# An antibody Fv against a bacterial DUF2914 domain

This site on a bacterial DUF2914 domain-containing protein poses a problem of mixed chemistry. Its strands put leucine, valine and methionine among arginine and lysine, while nearby loops carry acidic residues. A binder has to cover the greasy side chains without leaving charges or backbone groups buried and unpaired.

Target sequence: MRVEEIGEAVEVIALFHSGRLSPLKFRWRENVYRVMRIQGGWTTDEGLTRYHHFAVVAEGPDVYELSYNERGHDWRIEKVSLVG

Starting Fv: VH: EVQLQQSGPELVQPGASVKISCKTSGYDFGVFFMHWVKQSHGKSLEWIGGINTKRGNASYKQSFKDKATLTVDKSSSTAYMELNSLTSEDSAVYYCATLPLEYWGQGTLVTVSA VL: DILLTQSPAILSVSPGERVSFSCRASQSVDLFLHWFQQRINGSPRLLIEYFLILASGIPSRFSGSGSGTDFTLTINSVESEDIADYYCQQSGSLPLTFGSGTKLEIK

The two are predicted to dock like this:
Amino acid sequence: MRVEEIGEAVEVIALFHSGRLSPLKFRWRENVYRVMRIQGGWTTDEGLTRYHHFAVVAEGPDVYELSYNERGHDWRIEKVSLVG
Amino acid sequence: EVQLQQSGPELVQPGASVKISCKTSGYDFGVFFMHWVKQSHGKSLEWIGGINTKRGNASYKQSFKDKATLTVDKSSSTAYMELNSLTSEDSAVYYCATLPLEYWGQGTLVTVSA
Amino acid sequence: DILLTQSPAILSVSPGERVSFSCRASQSVDLFLHWFQQRINGSPRLLIEYFLILASGIPSRFSGSGSGTDFTLTINSVESEDIADYYCQQSGSLPLTFGSGTKLEIK
């Protein structure tokens, strides 16, 4: 498994439901990814800005780390873990 | 708009193979997996497998690993499923679907005669 | 494999009635549960994705609810065009699996 650091802006369709944020679809480098499973979530803080991170799996085996900026309401793809 | 057009019905003898095509239009073929689904008469839907249309690698439900082979032809935006060593249990309607299961082909009836 | 159990097998209702379809998963599928309609001689049609999001072009009389293992599809006021089989499908784990279906009949 290889991890690539990315750090690029992405477009995301997300669900806010019952106090939970869930990314459902994201567009990265002209490819559309439909989330099939959320493997984990965590938060980080940079100064007063909180980021929500999600490790997601789409149709393939790779794991994508997405981050949501609570202040700016923007999304980034931070890492891709390439499986096999 | 988005269309998935499958090849026509097949009437085949036991032990034969069939290859079903799914020609696509109205979207970028290489962006989404193509999935294949079996529906036996009067029964539910059963996922066979999915193929990465950009790279050509496929994953299969365990029960179909030795039955089905998924391939793509990127130049014609067409996906294929080959079923081998046919038996009466393989008689069904077979669908292709994408995005990932938002758009469906019209189905291909395969009938395996006794 | 995740088993999806739909109940009842057949729903028989009058036009204008509210009807609900049940789908239970053998283990949590999180929010990754979807609903399909299949009319006689038709291909499956996506109705609801991610248990509650109405697919494009689907009438607002359809809605979805639930979480984790228990999911419901509801038709608020049944119309004759809703005569079909209804399937739930999970994408939270491979292999993808479908429920056994519920047939909707109109009296």
């Amino acid at each position: 498994m290889r991890v690539e650091e990315i750090g690029e802006a992405v477009e995301v369709i997300a669900l806010f439901h019952s106090g939970r944020l869930s990314p459902l679809k994201f567009r990265w480098r002209e490819n559309v990814y439909r989330v099939m499973r959320i493997q984990g979530g965590w938060t980080t803080d940079e100064g007063l800005t909180r980021y929500h991170h999600f490790a997601v799996v789409a149709e393939g085996p790779d794991v994508y780390e997405l981050s949501y900026n609570e202040r700016g309401h923007d999304w980034r793809i931070e890492k891709v873990s390439l499986v096999g | 708009e988005v269309q998935l057009q499958q090849s026509g019905p097949e009437l085949v003898q036991p032990g034969a193979s069939v290859k079903i095509s799914c020609k696509t239009s109205g979207y970028d073929f290489g962006v989404f997996f193509m999935h294949w689904v079996k529906q036996s008469h009067g029964k539910s839907l059963e996922w066979i497998g999915g193929i990465n249309t950009k790279r050509g690698n496929a994953s299969y439900k365990q029960s179909f690993k030795d039955k089905a082979t998924l391939t793509v032809d990127k130049s014609s935006s067409t996906a294929y499923m080959e079923l081998n060593s046919l038996t009466s249990e393989d008689s069904a309607v077979y669908y292709c679907a994408t995005l990932p299961l938002e758009y469906w082909g019209q189905g291909t009836l395969v009938t395996v005669s006794a | 494999d995740i088993l999806l159990t739909q109940s009842p097998a057949i729903l028989s209702v009058s036009p204008g009635e509210r009807v609900s379809f049940s789908c239970r998963a053998s283990q949590s599928v999180d929010l990754f549960l979807h609903w399909f309609q299949q009319r006689i001689n038709g291909s499956p049609r996506l109705l609801i994705e991610y248990f509650l999001i109405l697919a494009s072009g689907i009438p607002s009389r359809f809605s979805g609810s639930g979480s984790g293992t228990d999911f419901t599809l509801t038709i608020n006021s049944v119309e004759s065009e809703d005569i079909a089989d209804y399937y739930c499908q999970q994408s939270g784990s491979l292999p993808l699996t479908f429920g056994s279906g519920t047939k909707l009949e109109i009296k």

All complexes described here are computed models, so every binding outcome is a prediction, not a measurement. Numbering runs sequentially along each chain and follows no antibody scheme. Binder residues are marked VH or VL, and unmarked residues belong to the target. Each variant is built on and compared with the template, the best design so far, which at first is the starting Fv.

## VL CDR2 and VH CDR1

As a variant of the template, VH Val31Thr with VL Phe51Leu/Leu52Tyr/Ile53Leu is a weaker predicted binder. VH Thr31 adds a hydrogen bond to Asn31, VL Tyr52 adds one to His17, and VL Leu53 settles against Leu24. However, VL Leu51 gives up the contact that phenylalanine makes with His17. The new bonds may not repay that loss, though the four changes cannot be separated.

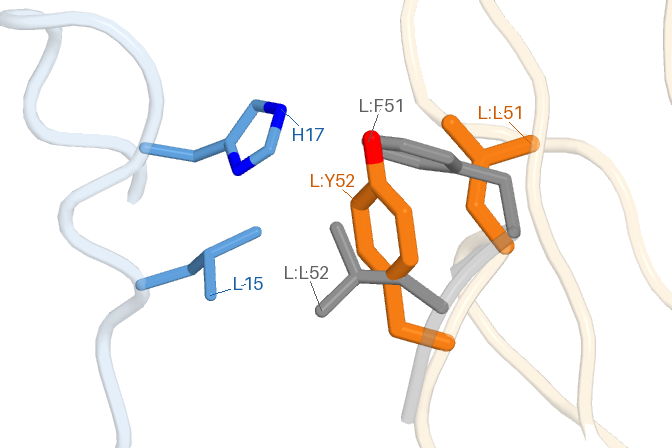
VL Leu52Tyr and Phe51Leu beside Leu15 and His17, with old side chains in gray, new ones in orange and target residues in blue. Here and below, any dashes link polar atoms that lie close in one sampled model; the discussion ignores those that don't recur across predictions.

With VH Val31Ile/Phe33Pro and VL Phe51Tyr in place, the target is predicted to be engaged worse than by the template. VH Ile31 still rests on Asn31, and VL Tyr51 trades packing against His17 for a hydrogen bond. VH Pro33, which has no amide hydrogen, loses the backbone bond to Glu59 as well as the contact with Gly60. Any of these could contribute.

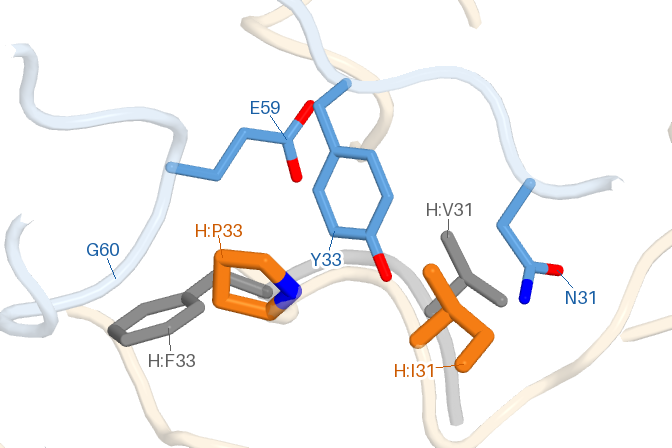
VH Val31Ile/Phe33Pro near Asn31, Tyr33, Glu59 and Gly60, with the old binder laid onto the new pose.

Predicted affinity after VL Tyr50Arg alone is sharply reduced. The tyrosine lies against Leu24 and hydrogen-bonds to the backbone of Leu24 and Val35. With arginine, the model finds no reliable binding arrangement, so there are no new contacts to interpret. A flexible cation is plausibly a poor substitute for a rigid phenol on this basic stretch of the target.

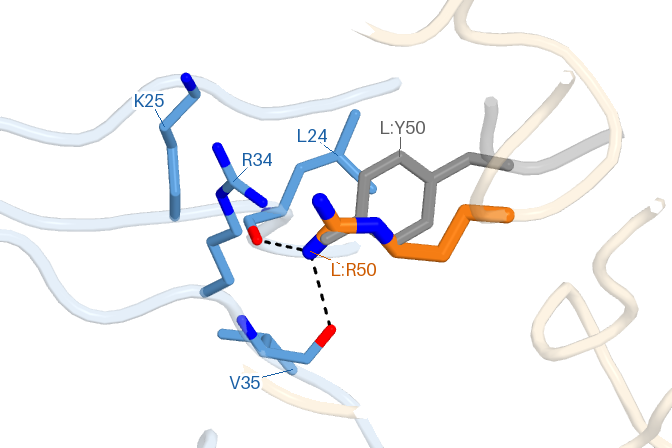
VL Tyr50Arg with Leu24, Lys25, Arg34 and Val35.

## VH position 33 and the Glu59 loop

Swapped into the template, VH Phe33Leu does not appreciably alter predicted binding. Like phenylalanine, leucine bonds to Glu59 through its backbone, while its packing shifts from Glu59 and Gly60 to Gly60 and Pro61. The aromatic ring appears dispensable, and the template stays as it is.

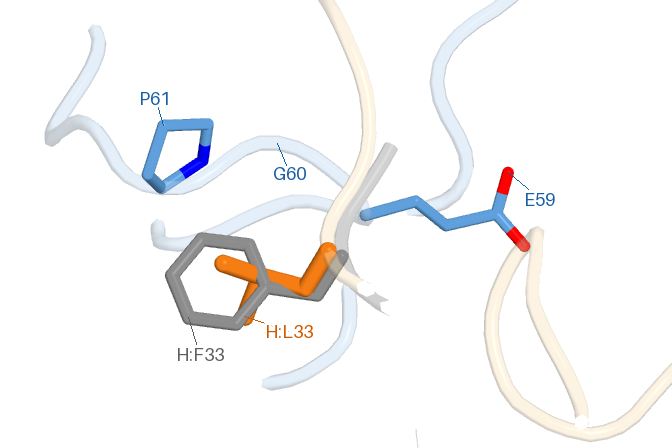
VH Phe33Leu beside Glu59, Gly60 and Pro61, with the old binder superposed on the new pose.

VH Phe33Ala is about binding-neutral in the prediction. Alanine keeps only the packing against Glu59, but backbone bonds appear elsewhere, from VH Leu99 to Glu59 and from VL Ser91 to Met36, and these may compensate. Since alanine also lacks the position's bond to Glu59, that loss alone is unlikely to explain the proline variant. The template keeps phenylalanine.

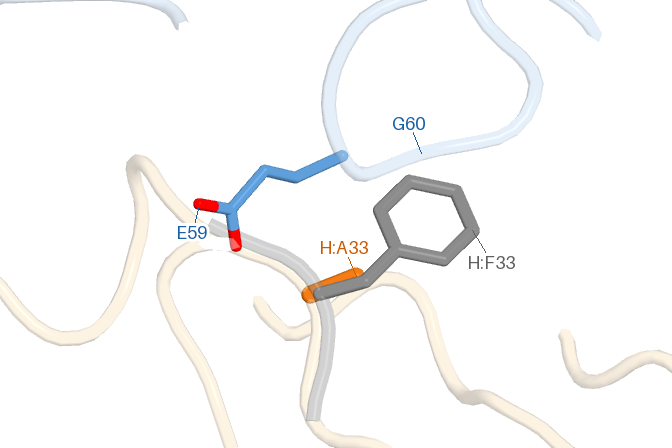
VH Phe33Ala beside Glu59 and Gly60, with the old binder laid onto the new pose.

## The CDR1 loops and the basic strands

The set of VH Phe32Leu and VL Asp30Tyr/Tyr50Met/Leu94Phe underperforms the template by a wide predicted margin. VH Leu32 leaves Val32, and VL Phe94 only grazes the target. VL Tyr30 replaces the salt bridge to Arg20 with packing and with hydrogen bonds to Arg20 and Ser22. VL Met50 still covers Leu24 but has no hydroxyl for the two backbone bonds. Those polar anchors are likely losses, and new VH contacts elsewhere do not make up the difference.

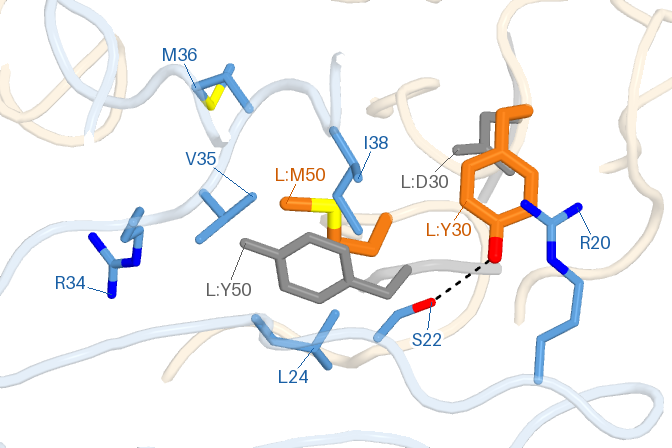
VL Tyr50Met and Asp30Tyr with Arg20, Ser22, Leu24, Arg34, Val35, Met36 and Ile38.

VH Asp28Asn is predicted to be a stronger binder than the template. The aspartate has no stable contact and the asparagine merely brushes Asn31, so contacts do not explain the gain. Removing a peripheral negative charge may help. This variant becomes the template.

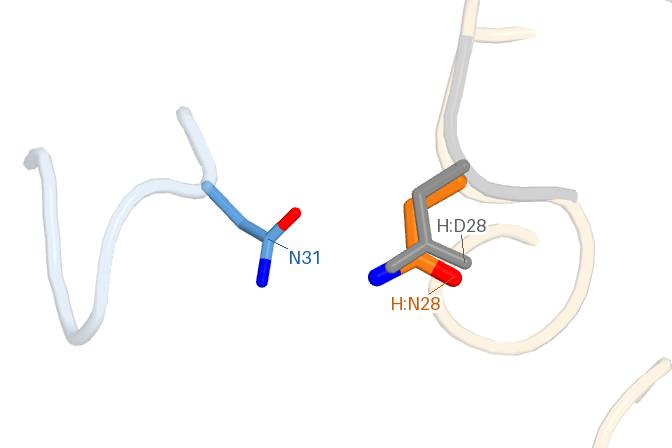
VH Asp28Asn near Asn31, with the old binder superposed on the new pose.

With VH Phe33Tyr/Leu99Asp and VL Asp30Tyr/Glu49Trp in place, the target is engaged far worse in the model. VH Tyr33 extends its packing to Pro61. VH Asp99 gains a salt bridge to Arg34, but also brings a negative charge close to Glu59. VL Tyr30 again gives up the bridge to Arg20, and VL Trp49 merely lies against Arg34, where glutamate pairs with both Arg34 and Lys25. Lost charge pairs and a new repulsion probably outweigh the additions.

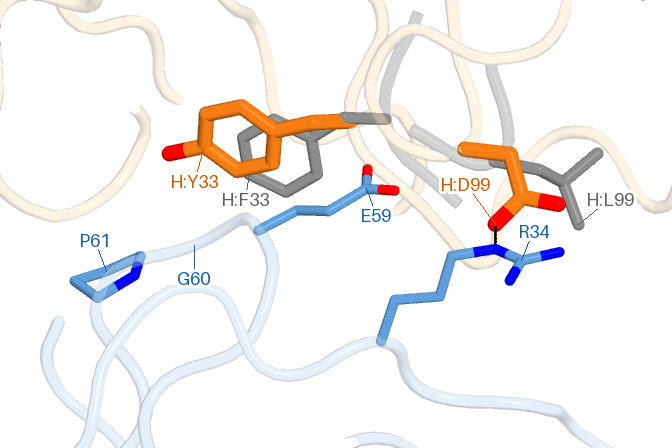
VH Phe33Tyr/Leu99Asp with Arg34, Glu59, Gly60 and Pro61.

## The CDR3 loops and the Arg34–Ile38 stretch

Predicted affinity after VH Phe33Ala/Gly56Asn/Glu102Leu is improved. VH Ala33 again keeps only its Glu59 packing, and VH Asn56 stays clear of the target. VH Leu102 exchanges a salt bridge for packing against Arg34, which may be affordable because VL Glu49 also pairs with that arginine. Elsewhere, VH Phe32 reaches Tyr33 and VH Arg55 reaches Leu82, while VH Phe32 leaves Glu59 and VH Pro100 leaves both Arg34 and Glu59. The alanine was neutral alone, which points to the other changes or to the combination. All three enter the template.

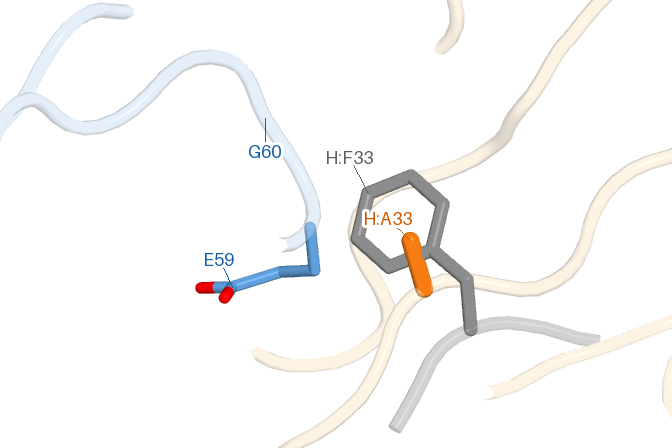
VH Phe33Ala beside Glu59 and Gly60.

Introduced into this template, VL Asp30Gly/Phe32Gly/Phe51Leu/Ser91Leu severely impairs predicted binding. The glycines remove the Arg20 salt bridge and the ring that spans Val35, Met36, Arg37 and Ile38. VL Leu51 scarcely reaches His17, and VL Leu91 touches Met36 but cannot bond to its backbone as serine does. VL Leu31 also comes away from Leu24. So much of the VL surface is lost that no single change can be blamed.

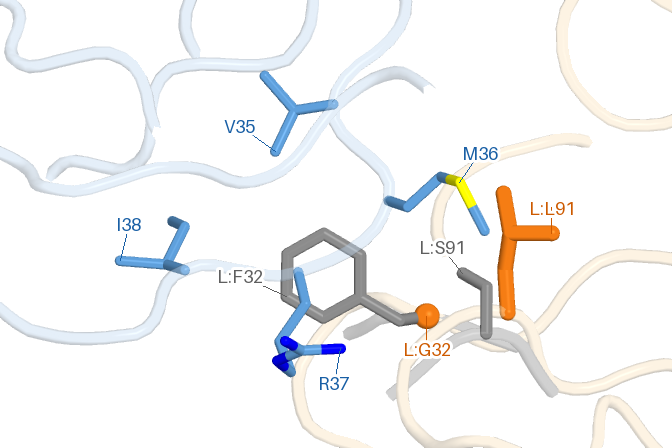
VL Phe32Gly/Ser91Leu with Val35, Met36, Arg37 and Ile38.

VH Phe32His/Pro100Ala with VL Ser91Thr/Gly92Asn is a predicted gain for binding. VH His32 hydrogen-bonds to and packs against Glu59, where phenylalanine lies on Asn31, Val32 and Tyr33. VH Ala100 keeps the Met36 contact and adds a backbone bond to Arg34, and VH Ala33 gains one to Glu59. VL Thr91 preserves the hydroxyl bond to the Met36 backbone, while VL Asn92 remains marginal. The richer hydrogen bonding is a plausible cause, though no change is isolated. All four are carried into the template.

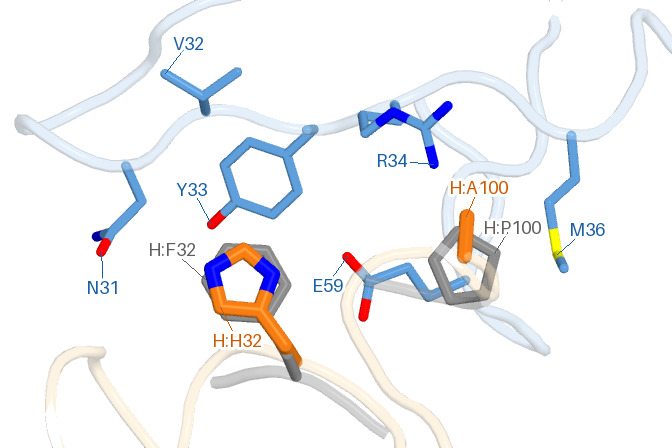
VH Phe32His/Pro100Ala with Asn31, Val32, Tyr33, Arg34, Met36 and Glu59.

## VH position 55 and the VL aromatics

The set of VH Val31Tyr/Arg55Phe and VL Tyr50Ile falls far below the template in predicted binding. VH Arg55 pairs with Asp62, lies on Leu82 and bonds to the Val83 backbone, whereas phenylalanine only skims Asp62. VL Ile50, like methionine, keeps Leu24 but loses both backbone bonds. VH Tyr31 loses Tyr33, and VL Leu31 leaves Leu24. Polar anchors vanish from both chains, which likely accounts for much of the drop.

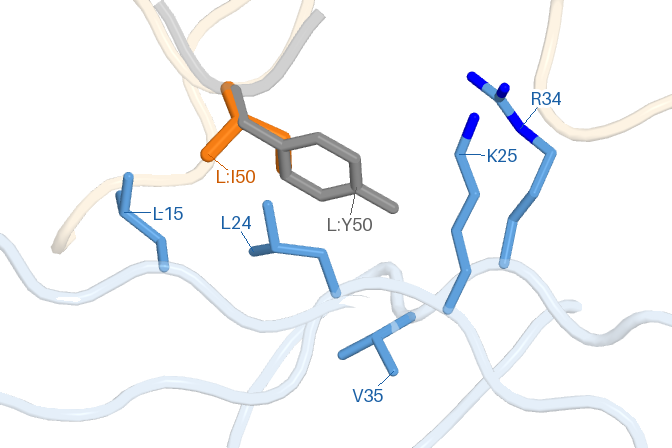
VL Tyr50Ile with Leu15, Leu24, Lys25, Arg34 and Val35.

As a variant of the template, VH Arg55Tyr/Ala100Leu with VL Phe32Tyr/Phe51Ile is expected to bind more weakly. VH Tyr55 hydrogen-bonds to Asp62 and the Val83 backbone, and VH Lys54 takes over the salt bridge. VH Leu100 adds contacts with Arg34 and Glu59, but VH His32 and Ala33 lose their bonds to Glu59. VL Tyr32 covers only Val35 and Met36, and VL Ile51 loses His17. The reduced aromatic packing and rearranged Glu59 contacts may cost more than the additions return.

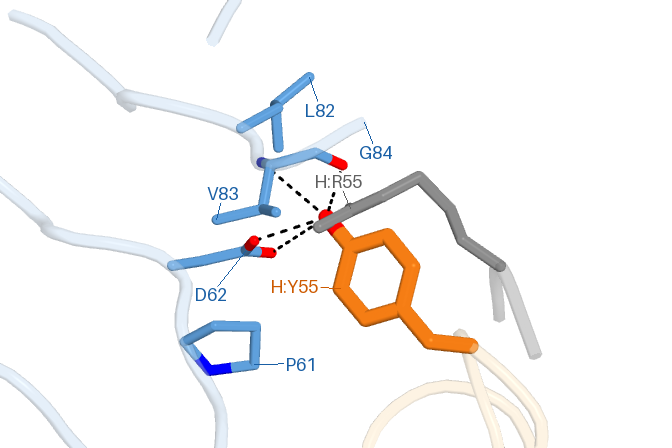
VH Arg55Tyr with Pro61, Asp62, Leu82, Val83 and Gly84.

With VH Arg55Lys/Thr98Ala and VL Phe32Pro/Thr91Gln in place, predicted engagement is far worse than the template's. VH Lys55 retains the Asp62 and Val83 interactions, though not Leu82, and VH Ala98 loses only a faint touch on Glu59. VL Pro32 reaches just Met36, and VL Gln91 loses the bond to its backbone. VH His32 also leaves Glu59. The weakened hold around Met36 is a likely contributor.

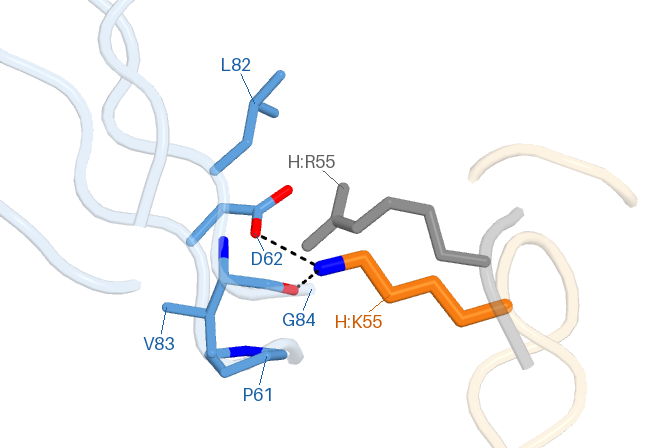
VH Arg55Lys with Pro61, Asp62, Leu82, Val83 and Gly84.

Predicted affinity after VH Val31Leu and VL Phe32Tyr/Leu52Ile/Leu96Asn is greatly reduced. VH Leu31 loses Tyr33, VL Ile52 loses light contacts with Leu15 and His17, and VH Ala33 loses its backbone bond to Glu59. Here VL Tyr32 keeps all four of phenylalanine's partners, and VL Asn96 grazes Met36 as leucine does. These modest differences do not explain so large a drop.

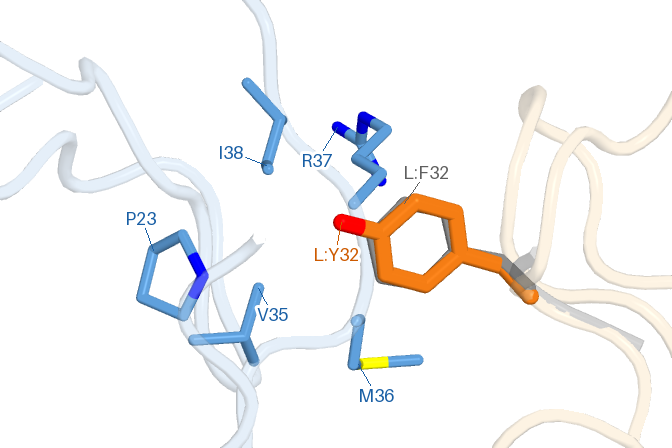
VL Phe32Tyr with Pro23, Val35, Met36, Arg37 and Ile38.

## The complete interface

The best design is the last template, carrying VH Asp28Asn/Phe32His/Phe33Ala/Gly56Asn/Pro100Ala/Glu102Leu and VL Ser91Thr/Gly92Asn. It is predicted to bind far better than the starting Fv, and its interface is modeled with confidence.

Final Fv: VH: EVQLQQSGPELVQPGASVKISCKTSGYNFGVHAMHWVKQSHGKSLEWIGGINTKRNNASYKQSFKDKATLTVDKSSSTAYMELNSLTSEDSAVYYCATLALLYWGQGTLVTVSA VL: DILLTQSPAILSVSPGERVSFSCRASQSVDLFLHWFQQRINGSPRLLIEYFLILASGIPSRFSGSGSGTDFTLTINSVESEDIADYYCQQTNSLPLTFGSGTKLEIK

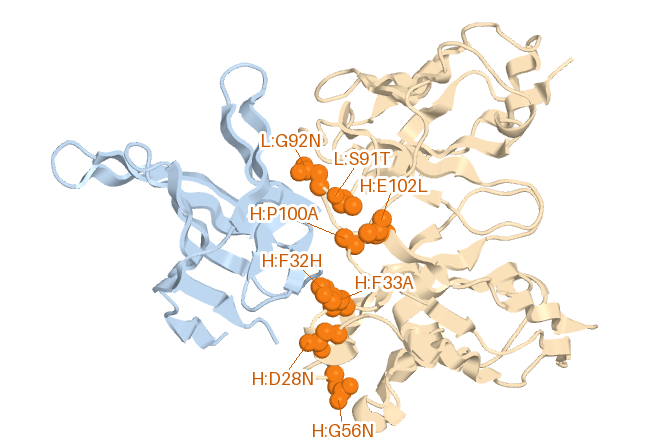
The whole final complex, with the target in pale blue, the binder in pale orange and side chains that differ from the start as orange spheres.

## What the target wants

On VL, the predictions favor tyrosine at 50, whose ring covers Leu24 and whose hydroxyl reaches the target backbone. They also favor phenylalanine at 32 across Val35–Ile38, phenylalanine at 51 against His17, a small hydroxyl side chain at 91 for the Met36 backbone, and acids at 30 and 49 facing Arg20, Lys25 and Arg34.

On VH, they favor valine at 31, histidine at 32 toward Glu59, and arginine at 55 toward Asp62 and the target's C-terminus. Alanine at 100 and leucine at 102 suit Arg34 and its neighbors, and asparagine is preferred to aspartate at 28. Position 33 accepts phenylalanine, leucine or alanine.

The models argue against replacing VL Tyr50, stripping the VL aromatics, trading the VL salt bridges for bulk, or placing an acid beside Glu59. Most of these preferences come from grouped changes and remain inferences, and extra contacts alone are no assurance of better predicted binding.